# Nanobody design against a LacI family regulator

The target is a LacI family transcriptional regulator from Arthrobacter nitrophenolicus.

Target sequence: MPAVLADPAPALNAVLAHLARQGHTKVAYARSTAPLGWNSRTETRAVEDAAGRNMEVTLLGPFLPTVESGFAATAEVLRTTAAACVASSTVLALGMLERCKQMGLSVPGQLSLIGCEDNMGATFCSPSLTTLSTPLEEVGLAAARMVTAMVGGSAGAGLRVVVPTALTLRASTAA

Starting nanobody, numbered sequentially along the chain: EVQLVESGGGLVQAGGSLRLSCVASGISSSLYAMAWYRQPPGNERDWVATILGGRPNYADSVKGRFTVSRDNAKNTLYLQMNSLEPEDTATYYCWDPRTDIWGQGTLVTVSS

Backbone model:
Amino acid sequence: MPAVLADPAPALNAVLAHLARQGHTKVAYARSTAPLGWNSRTETRAVEDAAGRNMEVTLLGPFLPTVESGFAATAEVLRTTAAACVASSTVLALGMLERCKQMGLSVPGQLSLIGCEDNMGATFCSPSLTTLSTPLEEVGLAAARMVTAMVGGSAGAGLRVVVPTALTLRASTAA
Amino acid sequence: EVQLVESGGGLVQAGGSLRLSCVASGISSSLYAMAWYRQPPGNERDWVATILGGRPNYADSVKGRFTVSRDNAKNTLYLQMNSLEPEDTATYYCWDPRTDIWGQGTLVTVSS
Repeated sequence: MPAVLADPAPALNAVLAHLARQGHTKVAYARSTAPLGWNSRTETRAVEDAAGRNMEVTLLGPFLPTVESGFAATAEVLRTTAAACVASSTVLALGMLERCKQMGLSVPGQLSLIGCEDNMGATFCSPSLTTLSTPLEEVGLAAARMVTAMVGGSAGAGLRVVVPTALTLRASTAA
Repeated sequence: EVQLVESGGGLVQAGGSLRLSCVASGISSSLYAMAWYRQPPGNERDWVATILGGRPNYADSVKGRFTVSRDNAKNTLYLQMNSLEPEDTATYYCWDPRTDIWGQGTLVTVSS
């Protein structure tokens, strides 16, 4: 069956490189049970490949993509001694951010926090949330190419269109 | 069995100083992530300071006057409180966010 797939590697490599430049050697990756794309074997491999850059990445979860689950995820991150966390759902990251505020943990000063899926929640929270996402324009172009190939008779059942991911830096990570 | 025991509270004149201690004990105790809170009489518990891996953060009301530190060899968290004001009167608690364990508190009274 033809499919449009997100490639998590570009955004993960970018954010881990950014965190490395800021002096991080340990990063937590809080996996979410979110239904779209970010909790697959491809995601896990991309994280492990990125970690081979002299960075220790600890996989946590999976967690429900809820604000409530953010408390548990924060506690688990603190057990890793990491000072940075990538949460594979922005809703989970927003819950973690709320918990950090309750605890007096400075974001990004004491904990850098990254979400996945770029939505209005990521821009209106304080600090605004650094995100990894699939740009909507790229998804639309991939879908149009797939439809064109199917109408033209050049597509098989194994057609796969891969869309790259991108990093959007905001205030939840250091500049 | 993590336990946190605060000490060092007492009565002090405005402008004075106190140093609070929080001794952590138990199998999984750790000072990596620790916080100080205070509860003024008749009010909610307020955040004072948090330390994560030696990096502190302070509430605006105490910044410049209070200093959090730790001694890992003694498994003790400290809060040095200088230039105390009557508004600093509260029961002070240490908190381990990893285990959600609180100490029993130590009372600080600042007289005018």

All structures and binding effects here are computed, not measured, and reflect how a structure prediction model judges the interface.

## Round 1: Tyr32Lys and Pro97Tyr

Together, Tyr32Lys in CDR1 and Pro97Tyr in CDR3 score below the starting design, which remains the current lead. Tyr32 rests against target Thr81 and hydrogen-bonds to its backbone, while Pro97 touches the target's hydrophobic Leu78 and Met103. The model cannot place the variant reliably, and either change could be responsible.

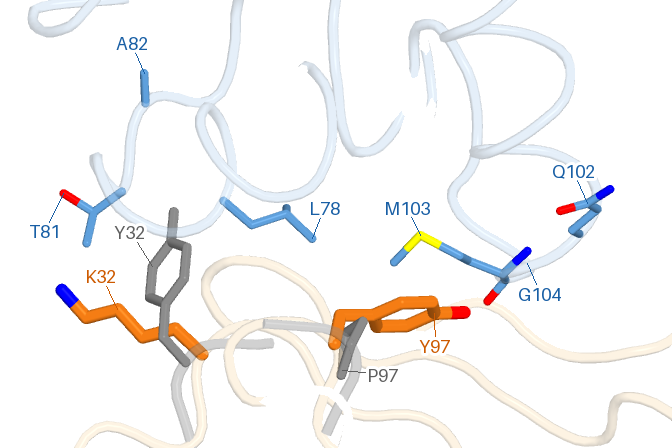
Tyr32Lys and Pro97Tyr laid onto the earlier pose near target Leu78, Thr81 and Met103, with old side chains gray, new ones orange and target residues blue. In every panel, a dashed line is a polar contact in that particular model; the description keeps to bonds found in a majority of the models.

## Round 2: Arg55Phe

Arg55Phe in CDR2 is predicted to impair binding. Arginine donates a hydrogen bond to the backbone of target Gly109, and its own backbone bonds to target Gln110. Phenylalanine has no side-chain donor, which may be why the pose becomes uncertain.

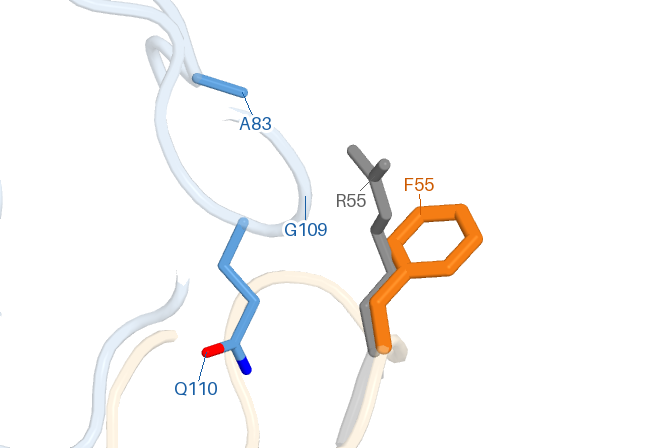
Arg55Phe beside target Ala83, Gly109 and Gln110.

## Round 3: Leu52Ala

Leu52Ala in CDR2 scores level with the current lead and is not kept. Leucine touches target Leu105 and Gln110, whereas alanine reaches only Gln110. Elsewhere, binder Arg98 comes close to the like-charged target Arg79. Leucine's extra reach apparently adds little in this design.

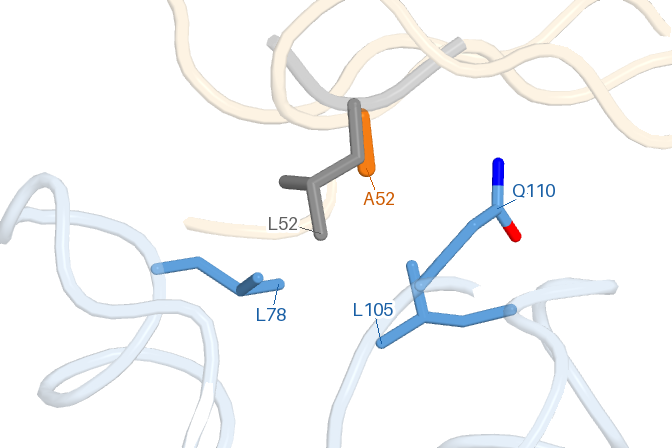
Leu52Ala with target Leu78, Leu105 and Gln110.

## Round 4: Tyr32Phe and Pro97Ser

With Tyr32Phe and Pro97Ser, the nanobody is less likely to bind, by the model. Phenylalanine keeps the ring but lacks the hydroxyl that bonds to target Thr81, and serine puts a polar group where proline meets target Leu78 and Met103. No dependable pose emerges, and the two effects cannot be separated here.

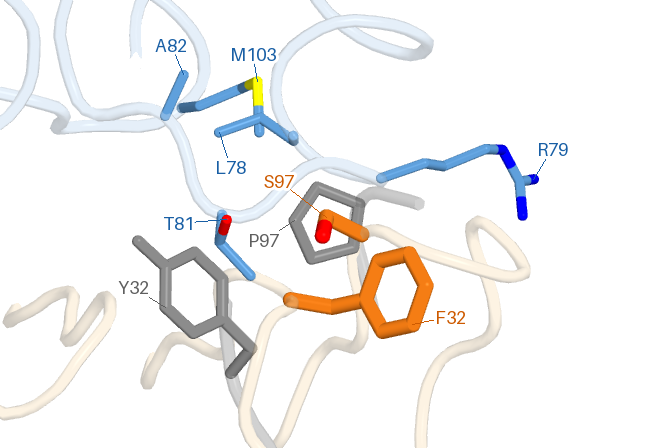
Tyr32Phe and Pro97Ser near target Leu78, Thr81 and Met103.

## Round 5: Pro97Ser

Pro97Ser alone is expected to reduce affinity, so it needs no help from Tyr32Phe to weaken the prediction. The binding mode is again unresolved. A small, polar side chain probably covers target Leu78 and Met103 poorly.

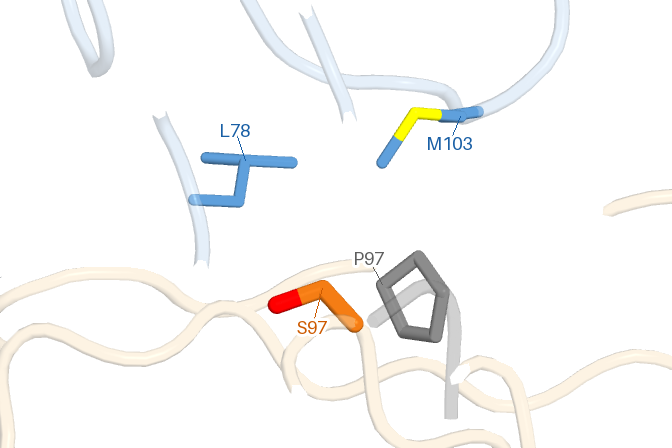
Pro97Ser next to target Leu78 and Met103.

## Round 6: Pro97Tyr

On its own, Pro97Tyr scores below the current lead, and the model finds no convincing placement. Tyrosine offers ample nonpolar surface, but its long, rigid ring and hydroxyl may not fit proline's site against target Leu78 and Met103.

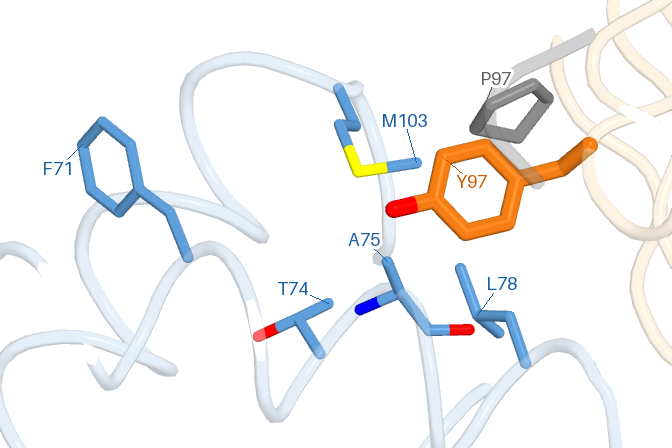
Pro97Tyr among target Phe71, Ala75, Leu78 and Met103.

## Round 7: Arg55Glu

Arg55Glu is predicted to impair binding, leaving the starting design in front. Glutamate reverses the charge and, like phenylalanine, cannot donate a side-chain hydrogen bond to the backbone of target Gly109. That shared lack may explain why neither variant docks reliably.

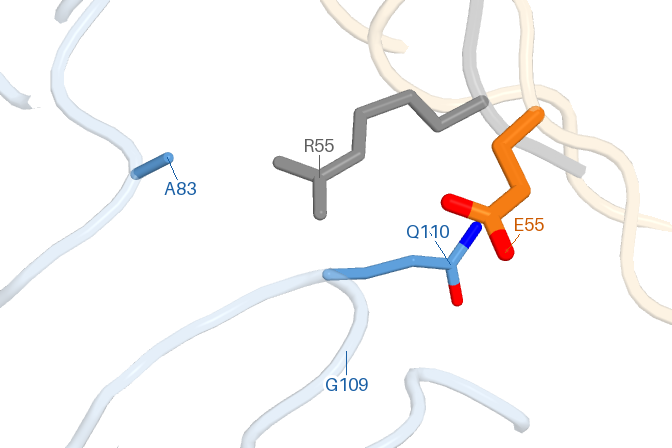
Arg55Glu beside target Ala83, Gly109 and Gln110.

## Round 8: Gly54Asp

Gly54Asp in CDR2 is expected to enhance affinity, and the variant becomes the current lead. Neither glycine nor aspartate touches the target consistently, so direct contacts do not explain the gain. Aspartate might restrict the loop's shape, but that is conjecture.

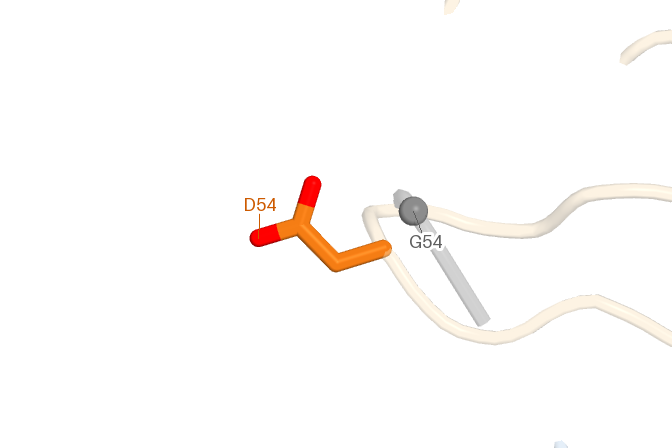
Gly54Asp, with no target residue near enough to draw.

## Round 9: Arg55Phe

Arg55Phe, now alongside Asp54, scores far below the current lead. In that design, the arginine side chain lies against target Gln110 and bonds to the backbones of both Gly109 and Gln110. Phenylalanine cannot supply those bonds, a plausible reason that the model loses confidence in the complex.

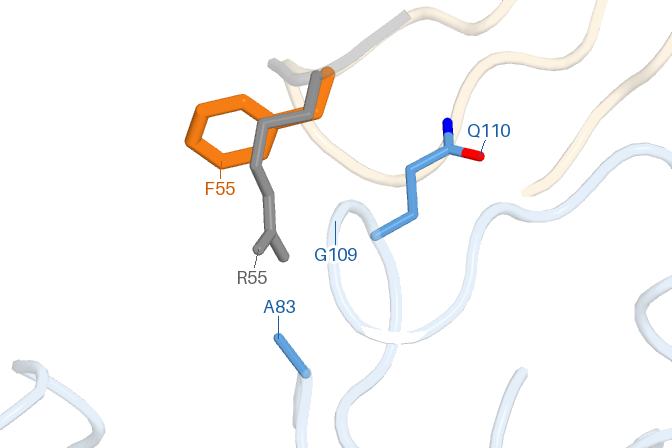
Arg55Phe in the Asp54 design, near target Gly109 and Gln110.

## Round 10: Leu52Gly

Leu52Gly makes the nanobody much less likely to bind, by the model. It removes the side chain that meets target Leu105 and Gln110, and no clear pose remains. Since alanine was tolerated, albeit before Gly54Asp, glycine's flexibility may matter as much as the lost bulk.

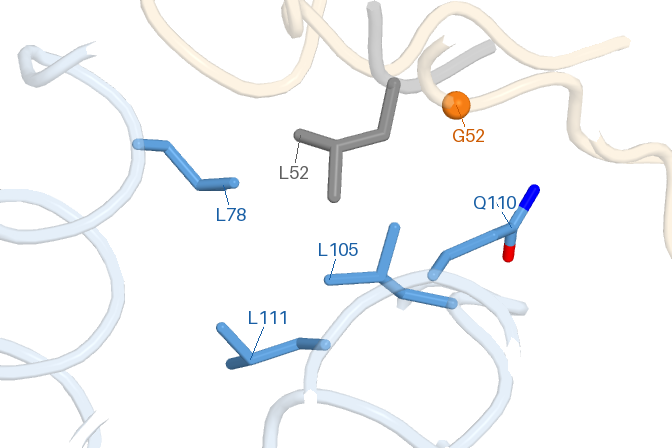
Leu52Gly with target Leu78, Leu105 and Gln110.

## Round 11: Leu52Ile

Leu52Ile is expected to reduce affinity sharply, and its placement is uncertain. Isoleucine matches leucine in size and is similarly hydrophobic, but it branches right beside the backbone. That shape may crowd the loop or fit poorly against target Leu105 and Gln110.

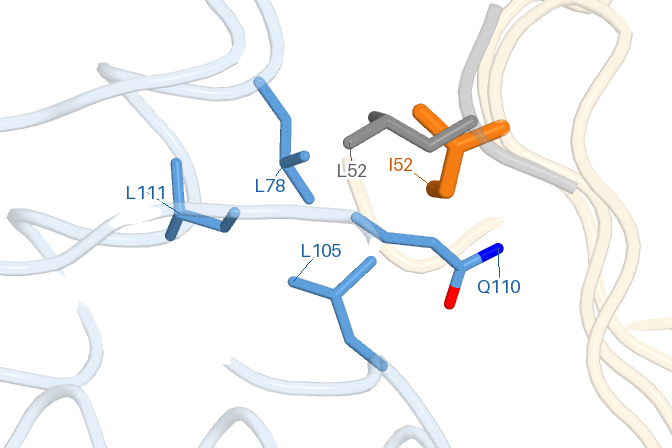
Leu52Ile with target Leu78, Leu105 and Gln110.

## Round 12: Thr50Arg and Pro56Lys

The CDR2 pair Thr50Arg and Pro56Lys scores far below the current lead. Thr50 sits against target Gly104, bonds to the backbone of Met103 and uses its own backbone to bond to Gln110. Pro56 only grazes target Gln110. Arginine may be too large for threonine's site, or losing proline may loosen the loop; without a trustworthy pose, the cause stays open.

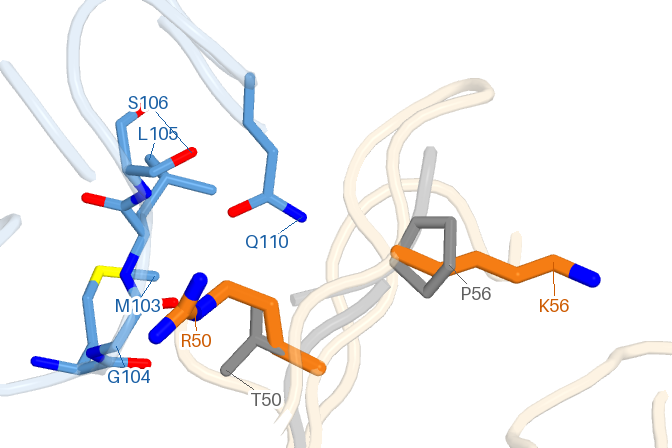
Thr50Arg and Pro56Lys laid onto the earlier pose near target Met103, Gly104 and Gln110.

## Round 13: Asn57Gln and Asp100Asn

Asn57Gln in CDR2 and Asp100Asn in CDR3 are together predicted to impair binding severely, and the model cannot settle on a pose. Asn57 bonds to the backbone of target Gly104, and the longer glutamine could misplace that amide. Asp100 has no lasting contact with the target here, but the loss of its charge may also contribute.

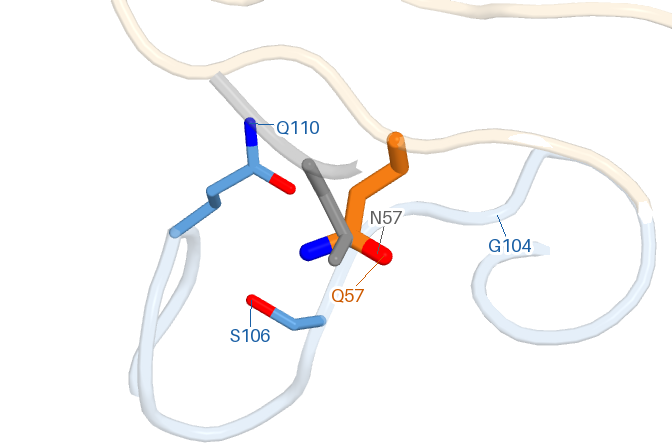
Asn57Gln near target Gly104, Ser106 and Gln110.

## Round 14: Leu52Tyr

Leu52Tyr scores far above the current lead and takes its place. Tyrosine keeps leucine's contacts with target Leu105 and Gln110, extends to Leu78, Thr81 and Ala82, and hydrogen-bonds to the Ala82 backbone. The ring appears to fill space that leucine left empty, while the hydroxyl finds a polar partner. This seems to outweigh the loss of binder Tyr32's bond to target Thr81.

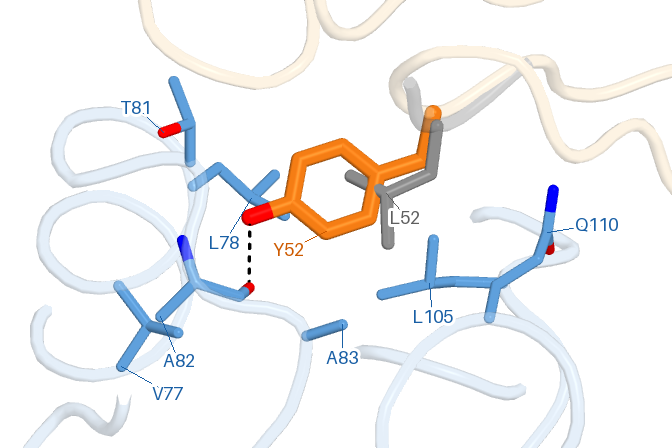
Leu52Tyr among target Leu78, Thr81, Ala82, Leu105 and Gln110.

## Round 15: Thr50His and Tyr52Val

Combining Thr50His with Tyr52Val leaves the nanobody far less likely to bind, by the model, and the complex is poorly defined. Valine branches like isoleucine and lacks tyrosine's reach and its bond to target Ala82. Histidine brings a ring to the spot where threonine bonds to target Met103. Either could account for the drop.

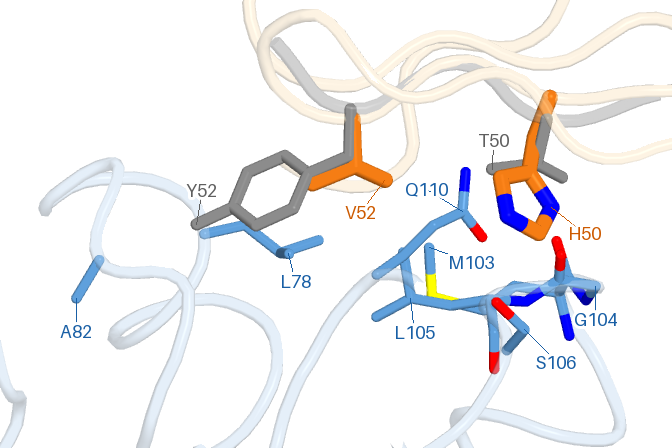
Thr50His and Tyr52Val laid onto the earlier pose near target Ala82, Met103, Gly104 and Leu105.

## Round 16: Ser28Gly and Pro97Leu

Ser28Gly in CDR1 and Pro97Leu are jointly predicted to improve binding, and both enter the current lead. Position 28 makes no persistent target contact before or after. Leu97 meets target Leu78 and Met103 as proline did, suggesting that this patch suits aliphatic side chains better than serine or tyrosine. Binder Asp100 gains a salt bridge to target Arg99, while binder Asn57 loses touch with target Ser106. Neither change is tested alone, so the credit belongs to the pair.

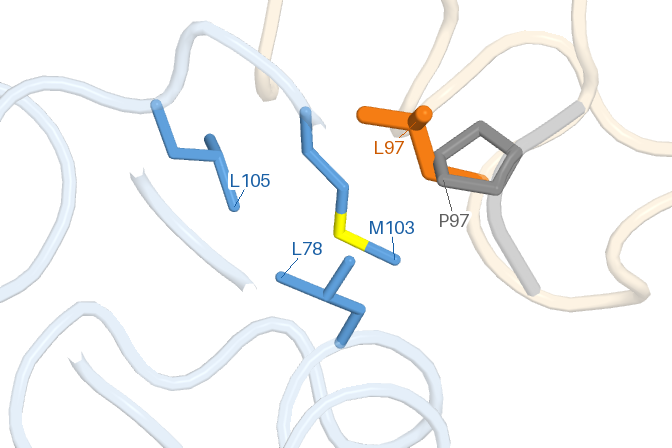
Pro97Leu against target Leu78, Met103 and Leu105.

## Round 17: Tyr32Ile and Tyr52Arg

Tyr32Ile with Tyr52Arg scores below the current lead and is set aside. Ile32 loses tyrosine's contact with target Thr81. Arg52 bonds to the backbones of target Thr80, Ala82 and Gln110 and still touches Leu78, Leu105 and Gln110, but no longer lies against Thr81 or Ala82. Binder Leu97 shifts from target Leu78 to Leu105, binder Ala33 also leaves Leu78, and binder Arg55 stops resting on Gln110. The added hydrogen bonds apparently do not repay the lost packing, though the two changes cannot be judged separately.

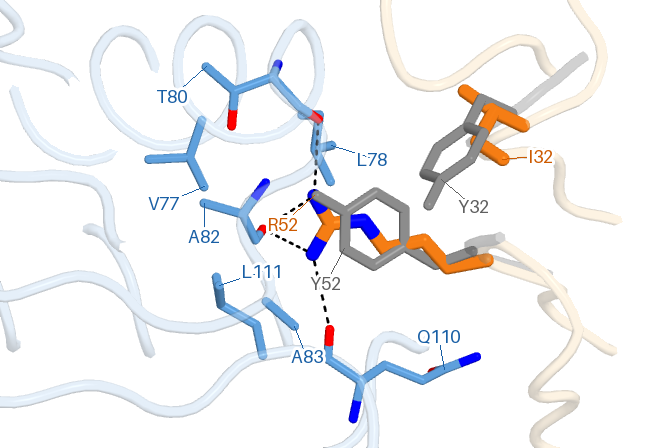
Tyr52Arg and Tyr32Ile near target Leu78, Thr80, Ala82 and Gln110.

## The resulting design

The best design comes from round 16 and carries Ser28Gly, Leu52Tyr, Gly54Asp and Pro97Leu. It scores far above the start, with a confidently predicted interface.

Final sequence: EVQLVESGGGLVQAGGSLRLSCVASGIGSSLYAMAWYRQPPGNERDWVATIYGDRPNYADSVKGRFTVSRDNAKNTLYLQMNSLEPEDTATYYCWDLRTDIWGQGTLVTVSS

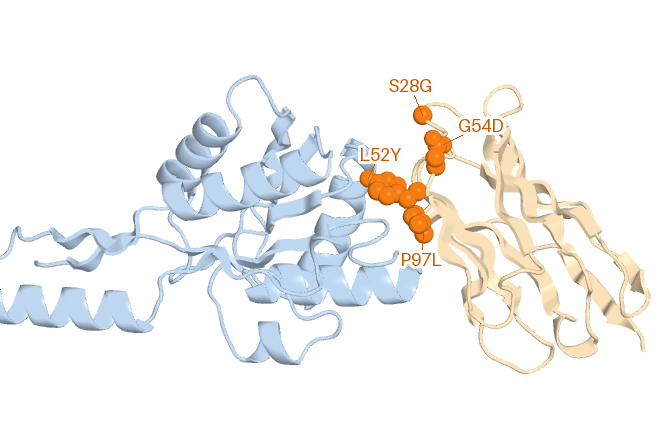
The final complex, with the target pale blue, the binder pale orange and side chains that differ from the start as orange spheres.

## What the predictions favor for this target

The predictions favor covering the target's hydrophobic Leu78, Met103 and Leu105 while hydrogen-bonding to nearby exposed backbone. The clearest gain comes from tyrosine at binder position 52, which spans target Leu78 to Gln110 and bonds to Ala82. Binder position 97 suits an aliphatic residue, leucine or proline, against target Leu78 and Met103.

Compact polar Thr50 and Asn57 in the binder engage the target backbone at Met103 and Gly104, although both were only replaced in pairs. Arginine remains the preferred residue at 55, beside target Gln110. Binder Tyr32 covers target Thr81, and Asp100 complements target Arg99. Asp54 helps for reasons the contacts do not reveal. Binder Ala33, Tyr37, Trp47, Trp95 and Arg98 also form part of the interface but were never varied.

The model disfavors glycine or isoleucine at binder position 52, phenylalanine or glutamate at 55, and serine or tyrosine at 97. Bulkier residues at 50 also warrant caution, since both designs containing them scored far lower.